The target is RNase P/RNase MRP subunit p29 from Thermoproteus.

Target sequence: MSCWDLLGRRVKAVNCSHEAEGLVVGESREALYILRGARVALVPKRLCDFIDLDRAVLIKGIYLAGYRDVRLLSDRCLSLSEKGKGG

Starting nanobody sequence: QLQLVESGGGLVQPGGSLRLSCEASGFPDGLGYVGWYRQAPGKQRELVAYIDEKSRAYYADSVKGRFTISRDNAKNTVYLQMNSLRPEDTAIYYCAKFVEVTPPIYEAYWGKGTPVTVSS

The two are predicted to dock like this:
Amino acid sequence: MSCWDLLGRRVKAVNCSHEAEGLVVGESREALYILRGARVALVPKRLCDFIDLDRAVLIKGIYLAGYRDVRLLSDRCLSLSEKGKGG
Amino acid sequence: QLQLVESGGGLVQPGGSLRLSCEASGFPDGLGYVGWYRQAPGKQRELVAYIDEKSRAYYADSVKGRFTISRDNAKNTVYLQMNSLRPEDTAIYYCAKFVEVTPPIYEAYWGKGTPVTVSS
Repeated sequence: MSCWDLLGRRVKAVNCSHEAEGLVVGESREALYILRGARVALVPKRLCDFIDLDRAVLIKGIYLAGYRDVRLLSDRCLSLSEKGKGG
Repeated sequence: QLQLVESGGGLVQPGGSLRLSCEASGFPDGLGYVGWYRQAPGKQRELVAYIDEKSRAYYADSVKGRFTISRDNAKNTVYLQMNSLRPEDTAIYYCAKFVEVTPPIYEAYWGKGTPVTVSS
């Protein structure tokens, strides 16, 4: 489970059969919601990986599984957030 | 030691073709995950094409049907065949290999770029 947060990022789904590129507008337990034009694609986290297009970073989707709040509010992720807090 | 070398750029007329090459050396995982980005003057760098370890290809909408990405694992080389070139394809083309930094994160390792100019 990753502390990485894609909400609000421009991403492209890769390494899977889905062709979705756009703004991440939300997520469920098992899907990333990508706004492509006027439509939202539900992209399965466990089957796809995601390139953050602006940062040129690829993130393995299986590590994004689970509800966003549970993933990001875990003790591990809160500790890393405090360590990574810059000026 | 780690190297990512692009070649094949140049000047071409509209409607023409070019084949770009990107040779990787020194990487323990060989080719891995590779993309082609481009950056036109005054614009942000954009992903043009991406190929995974299973040779599954992904394309930006602007190049779909005209560009083909492929890989040759024996030569540690990724190719971008660019057909039906247009003036708006003018850019510096960069090979990017996504290299694992800390699971699950891969960051782009960039080549030096190869310039492509499409002009009459």

All structures and binding outcomes here are computed by a model; none has been measured.

What does R to P at position 56 do, numbering the binder sequentially? It is predicted to weaken binding, so the start remains the running best. In CDR2, R56 hydrogen-bonds to the backbone of target N15 and C16. Proline makes no lasting contact, and nearby binder Y58 and Y59 each lose a hydrogen bond, suggesting a disturbed loop.

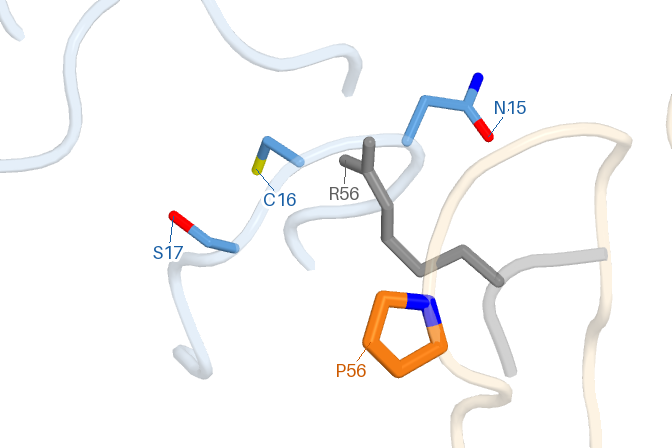
R to P at position 56, with the old side chain gray, the new one orange, and target N15, C16 and S17 blue. Only one of the repeated predictions is pictured each time, with dashes for its possible hydrogen bonds; the description keeps to bonds found in a majority of the models.

How does a candidate fare with D to N at position 52 and F to Y at position 98? The modelled interaction gets stronger, and both substitutions are kept. In CDR2, D52 only grazes target N15, whereas N52 hydrogen-bonds to it. In CDR3, either ring at 98 rests against target I51, V57 and L58. The new bond may help, but neither substitution can be credited alone.

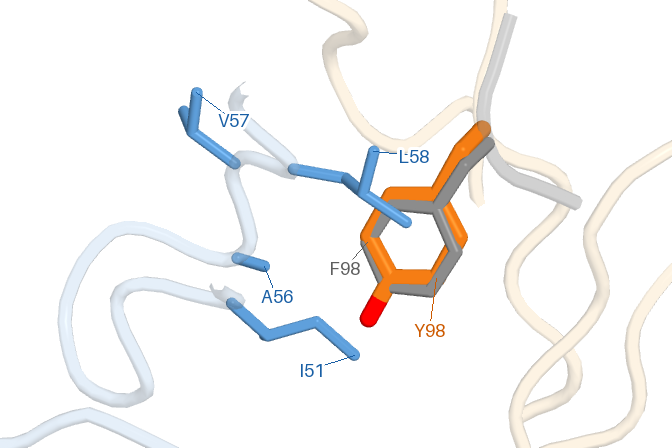
F to Y at position 98, with target I51, A56, V57 and L58.

What about Y to H at position 98 with E to R at position 107? This CDR3 pair is computed to be unfavorable and is dropped. H98 touches target A56 and L58 but loses I51 and V57, while position 107 stays peripheral. Poorer coverage of the hydrophobic patch is a plausible cause, though the two effects are not separated.

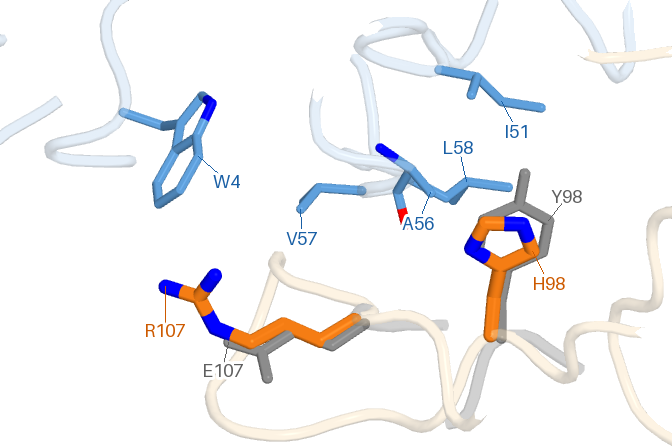
Y to H at position 98 and E to R at position 107, with target W4, I51, A56, V57 and L58.

What follows from A to F at position 108? Predicted binding weakens sharply, so alanine stays. This CDR3 residue sits against target A56, and their backbones share a hydrogen bond. The candidate cannot be placed reliably, so a lack of room for the ring is only an inference.

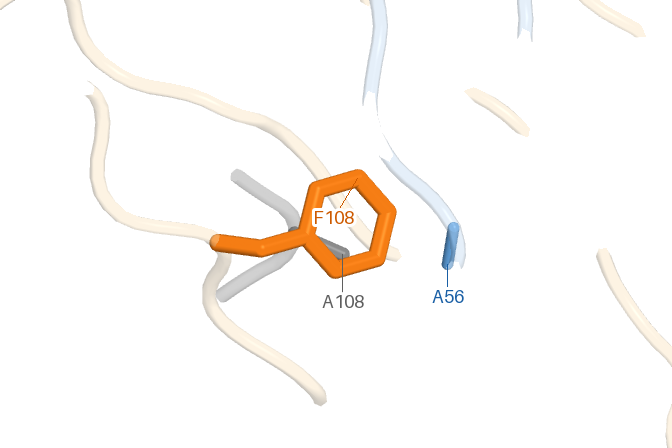
A to F at position 108, overlaid on the earlier pose beside target A56.

How does Y to R at position 58 compare? It is predicted to strengthen binding and joins the running best. The CDR2 tyrosine touches target V14 and N15 and bonds to the backbone of N15 and C16. Arginine lies along target K12, V14 and E19 and bonds to the backbone of A13, C16 and H18. Its long reach and multiple hydrogen-bond donors probably suit these carbonyls.

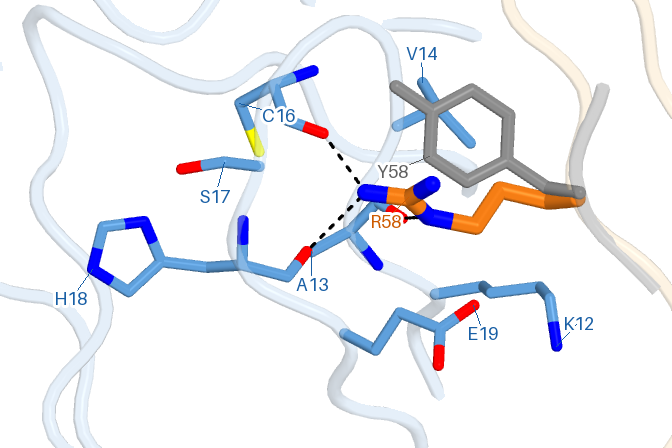
Y to R at position 58, with target K12, A13, V14, C16, H18 and E19.

What happens with I to W at position 105? The modelled interaction gets much weaker, and isoleucine is retained. In CDR3, I105 nestles against target W4 and I59. Tryptophan keeps both and adds M1, while binder P104 loses target S2. These contacts do not explain so large a penalty.

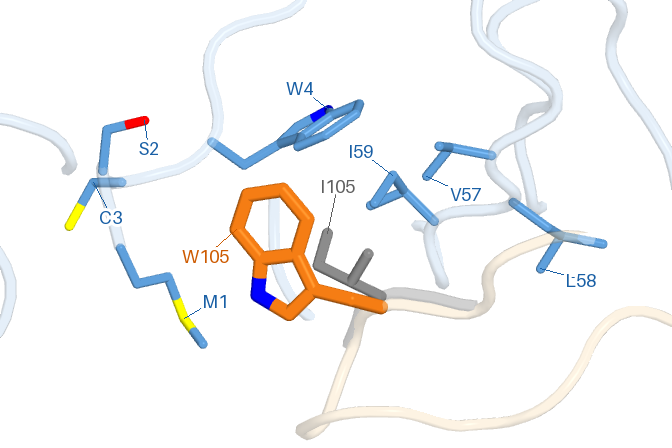
I to W at position 105, with target M1, S2, W4 and I59.

And Y to I at position 50? This substitution is computed to be unfavorable, so tyrosine remains. From CDR2, Y50 spans target V14, N15, I51 and L58 and hydrogen-bonds to N15. Isoleucine reaches only I51, and binder Y33 switches its hydrogen bond from target K60 to D49. Hydrophobicity alone apparently cannot replace the broad ring and its hydroxyl.

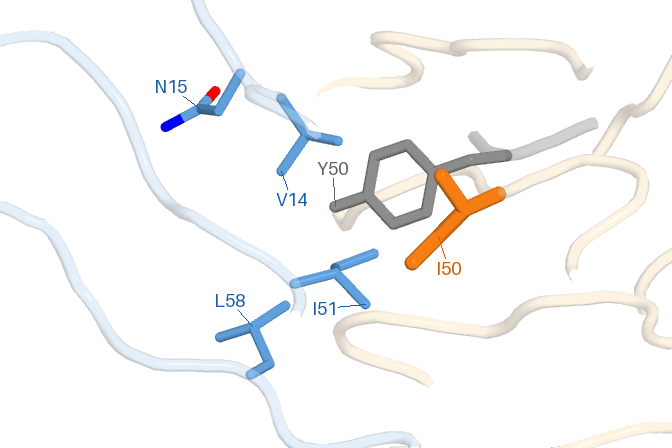
Y to I at position 50, with target V14, N15, I51 and L58.

What is the effect of P to Q at position 103? Predicted binding is essentially unchanged, and the running best keeps proline. P103 in CDR3 has no persistent partner, whereas glutamine touches target Y63 and hydrogen-bonds to it. An added bond need not pay off, perhaps because it replaces bonds to water.

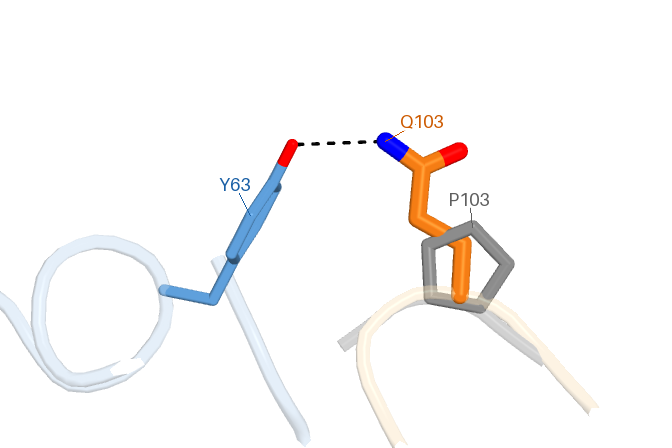
P to Q at position 103, with target Y63.

How does R to L at position 58 fare? It is predicted to weaken binding and is set aside. Leucine still meets target K12 and V14 but loses E19 and the bonds to the backbone of A13, C16 and H18. It seems to offer too little surface to compensate for those polar contacts.

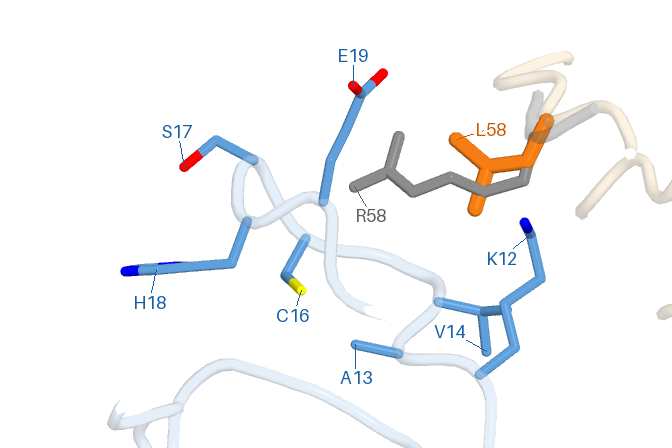
R to L at position 58, with target K12, A13, V14, C16, H18 and E19.

What if R to W at position 58 comes with E to K at position 107? The modelled interaction stays about level, and neither is adopted. Tryptophan gives up arginine's hydrogen bonds but covers target V14, N15 and C16, while either residue at 107 only brushes target A56 and V57. A broad ring may compensate where leucine does not, although the charge reversal could also contribute.

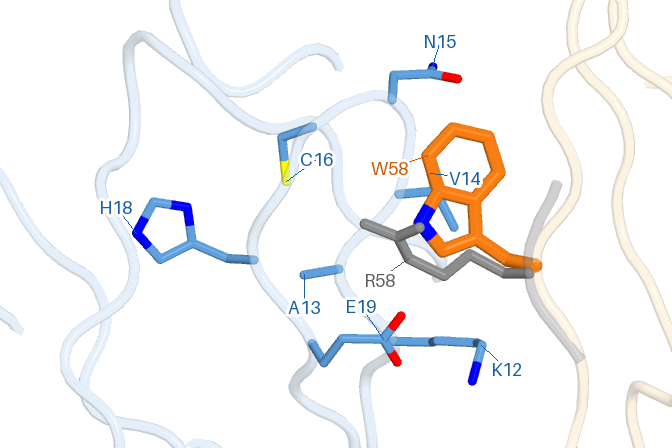
R to W at position 58, with target K12, V14, N15, C16 and E19.

What comes of P to Y at position 104 with A to I at position 108? The pair is computed to be highly unfavorable and is discarded. In the running best, these CDR3 residues bond backbone to backbone with target K60 and A56, respectively. The candidate has no trustworthy placement. Crowding at 108 would fit the phenylalanine result, but Y104 may share the blame.

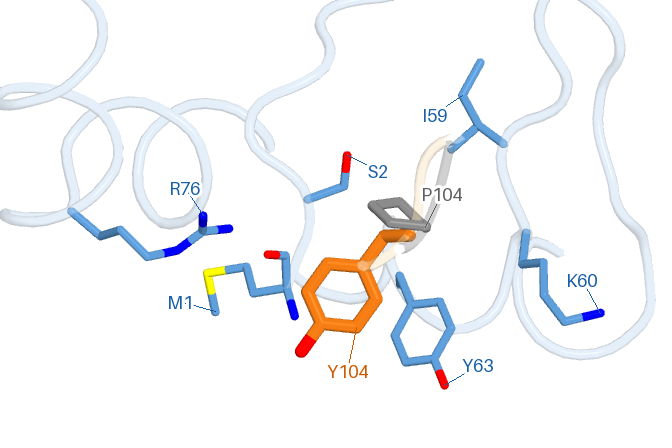
P to Y at position 104, with target S2, I59, K60 and Y63.

Where does Y to E at position 59 lead? The modelled interaction gets weaker, so tyrosine stays. The backbone of Y59 in CDR2 hydrogen-bonds to target K12. Glutamate scarcely reaches K12, and binder R58 loses its bond to target A13. The ring may help hold this stretch of backbone in place.

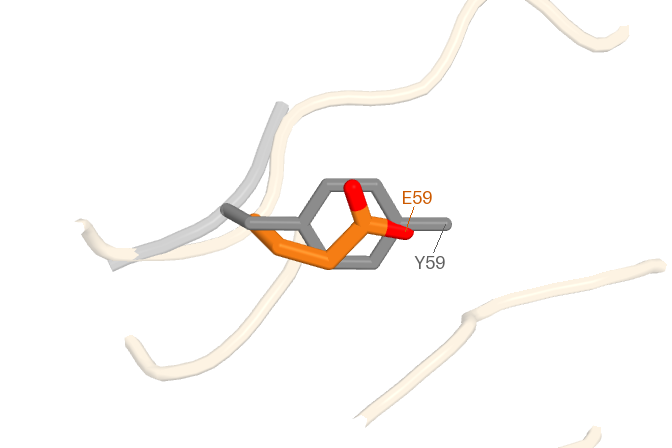
Y to E at position 59, with no target residue near enough to draw.

What does Y to V at position 33 do? It is predicted to weaken binding greatly and is not kept. In CDR1, Y33 leans on target L58 and hydrogen-bonds to K60, and valine appears too short for either role. Binder N52 and R56 also lose contacts with target N15 and C16, suggesting that the effect spreads to CDR2.

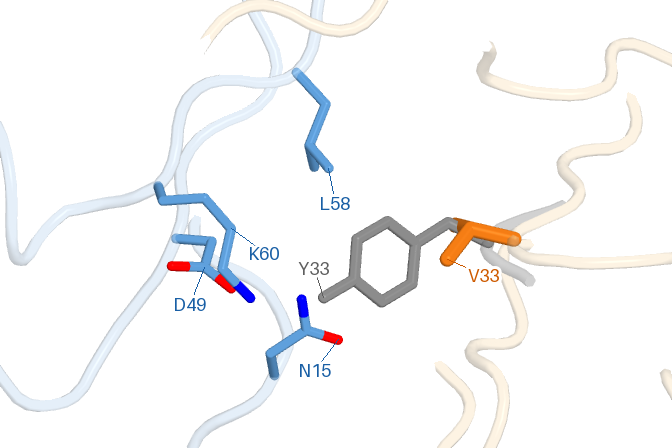
Y to V at position 33, with target N15, D49, L58 and K60.

How about Y to R at position 98? The modelled interaction gets far weaker, leaving the running best unchanged. Here Y98 covers target I51, A56 and L58. No dependable arrangement emerges for the candidate, but a charge would plausibly be costly against this nonpolar patch.

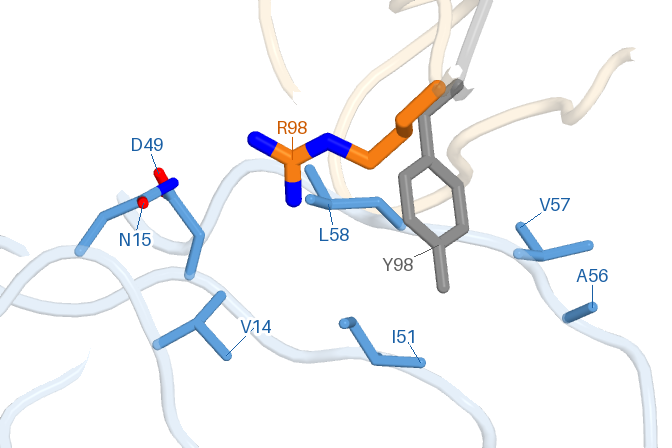
Y to R at position 98, overlaid on the earlier pose with target I51, A56, V57 and L58.

What happens with P to A at position 104? It is computed to be favorable and is carried forward. Alanine preserves the backbone bond with target K60 and the contact with Y63, but gives up proline's packing against S2, I59 and K60. Binder P103 now meets target Y63. Removing proline's constraint may let the loop settle better, even with less packing at 104.

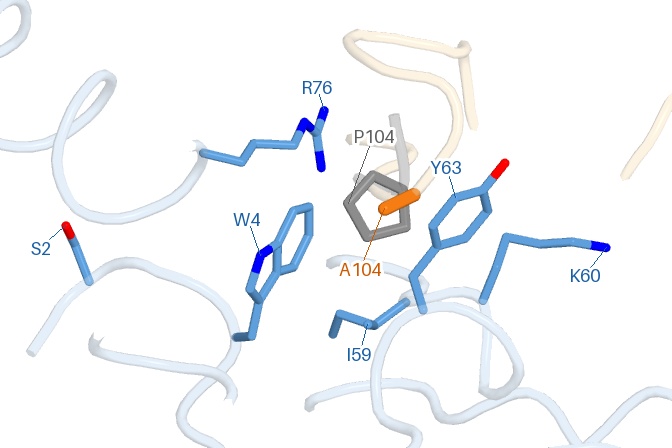
P to A at position 104, with target S2, I59, K60 and Y63.

How does a candidate with T to Y at position 102 and A to Q at position 104 compare? Predicted binding is about the same, so neither is retained. In CDR3, Y102 reaches target S2, where threonine has no stable contact. Q104 keeps the backbone bond and adds packing against target K60 and I62, while target Y63 trades binder P103 for I105. The extra contacts bring no evident net gain.

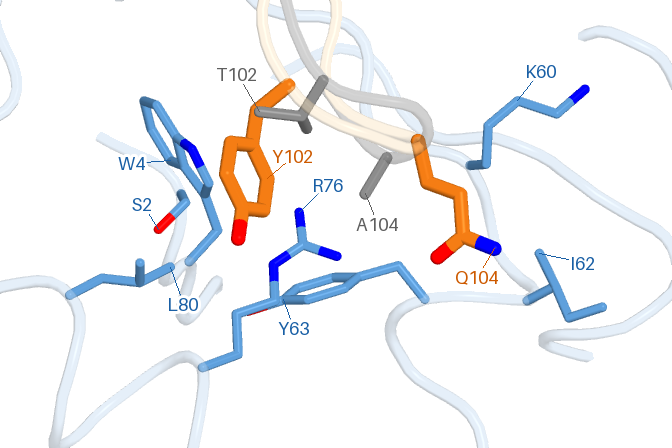
T to Y at position 102 and A to Q at position 104, with target S2, K60, I62 and Y63.

What results from R to F at position 56? The substitution is computed to be roughly neutral, and arginine stays. Phenylalanine still lies against target N15 and C16 but lacks the hydrogen bond to the C16 backbone. Taken with the proline result, this suggests that packing and loop shape matter more here than charge.

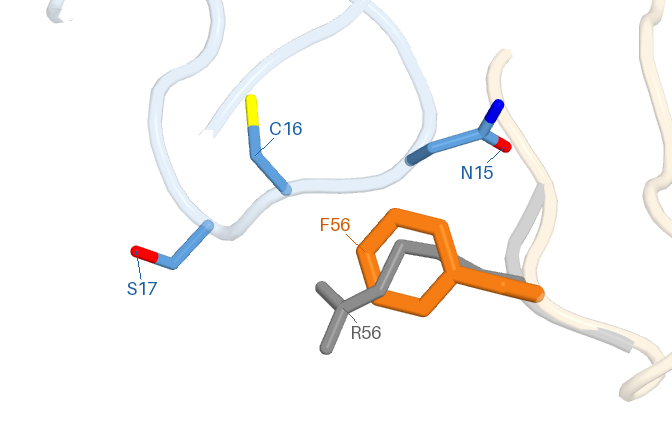
R to F at position 56, with target N15, C16 and S17.

The best design overall combines D to N at position 52, Y to R at position 58, F to Y at position 98 and P to A at position 104. It is predicted to bind far more strongly than the start, with a confidently modelled interface.

Final sequence: QLQLVESGGGLVQPGGSLRLSCEASGFPDGLGYVGWYRQAPGKQRELVAYINEKSRARYADSVKGRFTISRDNAKNTVYLQMNSLRPEDTAIYYCAKYVEVTPAIYEAYWGKGTPVTVSS

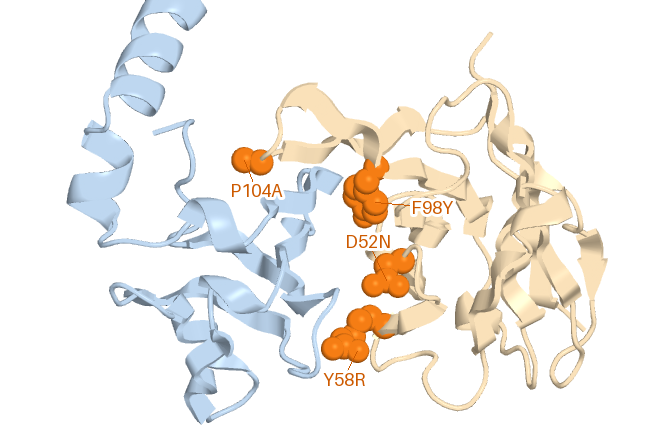
The final complex, with the target pale blue, the binder pale orange and side chains that differ from the start as orange spheres.

Against this target, the predictions favor tyrosines at binder positions 33, 50 and 98, around the hydrophobic surface formed by target V14, I51 and L58. They also favor a CDR3 whose backbone at 104, 106 and 108 pairs with target K60, L58 and A56, with alanine at 104 and 108 and isoleucine at 105. Along target K12 to E19, they favor arginine at binder position 58 to bond with the backbone, supported by Y59, a side chain that packs at 56, and possibly N52.

The predictions argue against bulk at binder position 108, tryptophan at 105, arginine at 98, proline at 56, glutamate at 59, and smaller aliphatic side chains at 33, 50 or 58. The extra contacts tried at 102 to 104 bring no predicted advantage.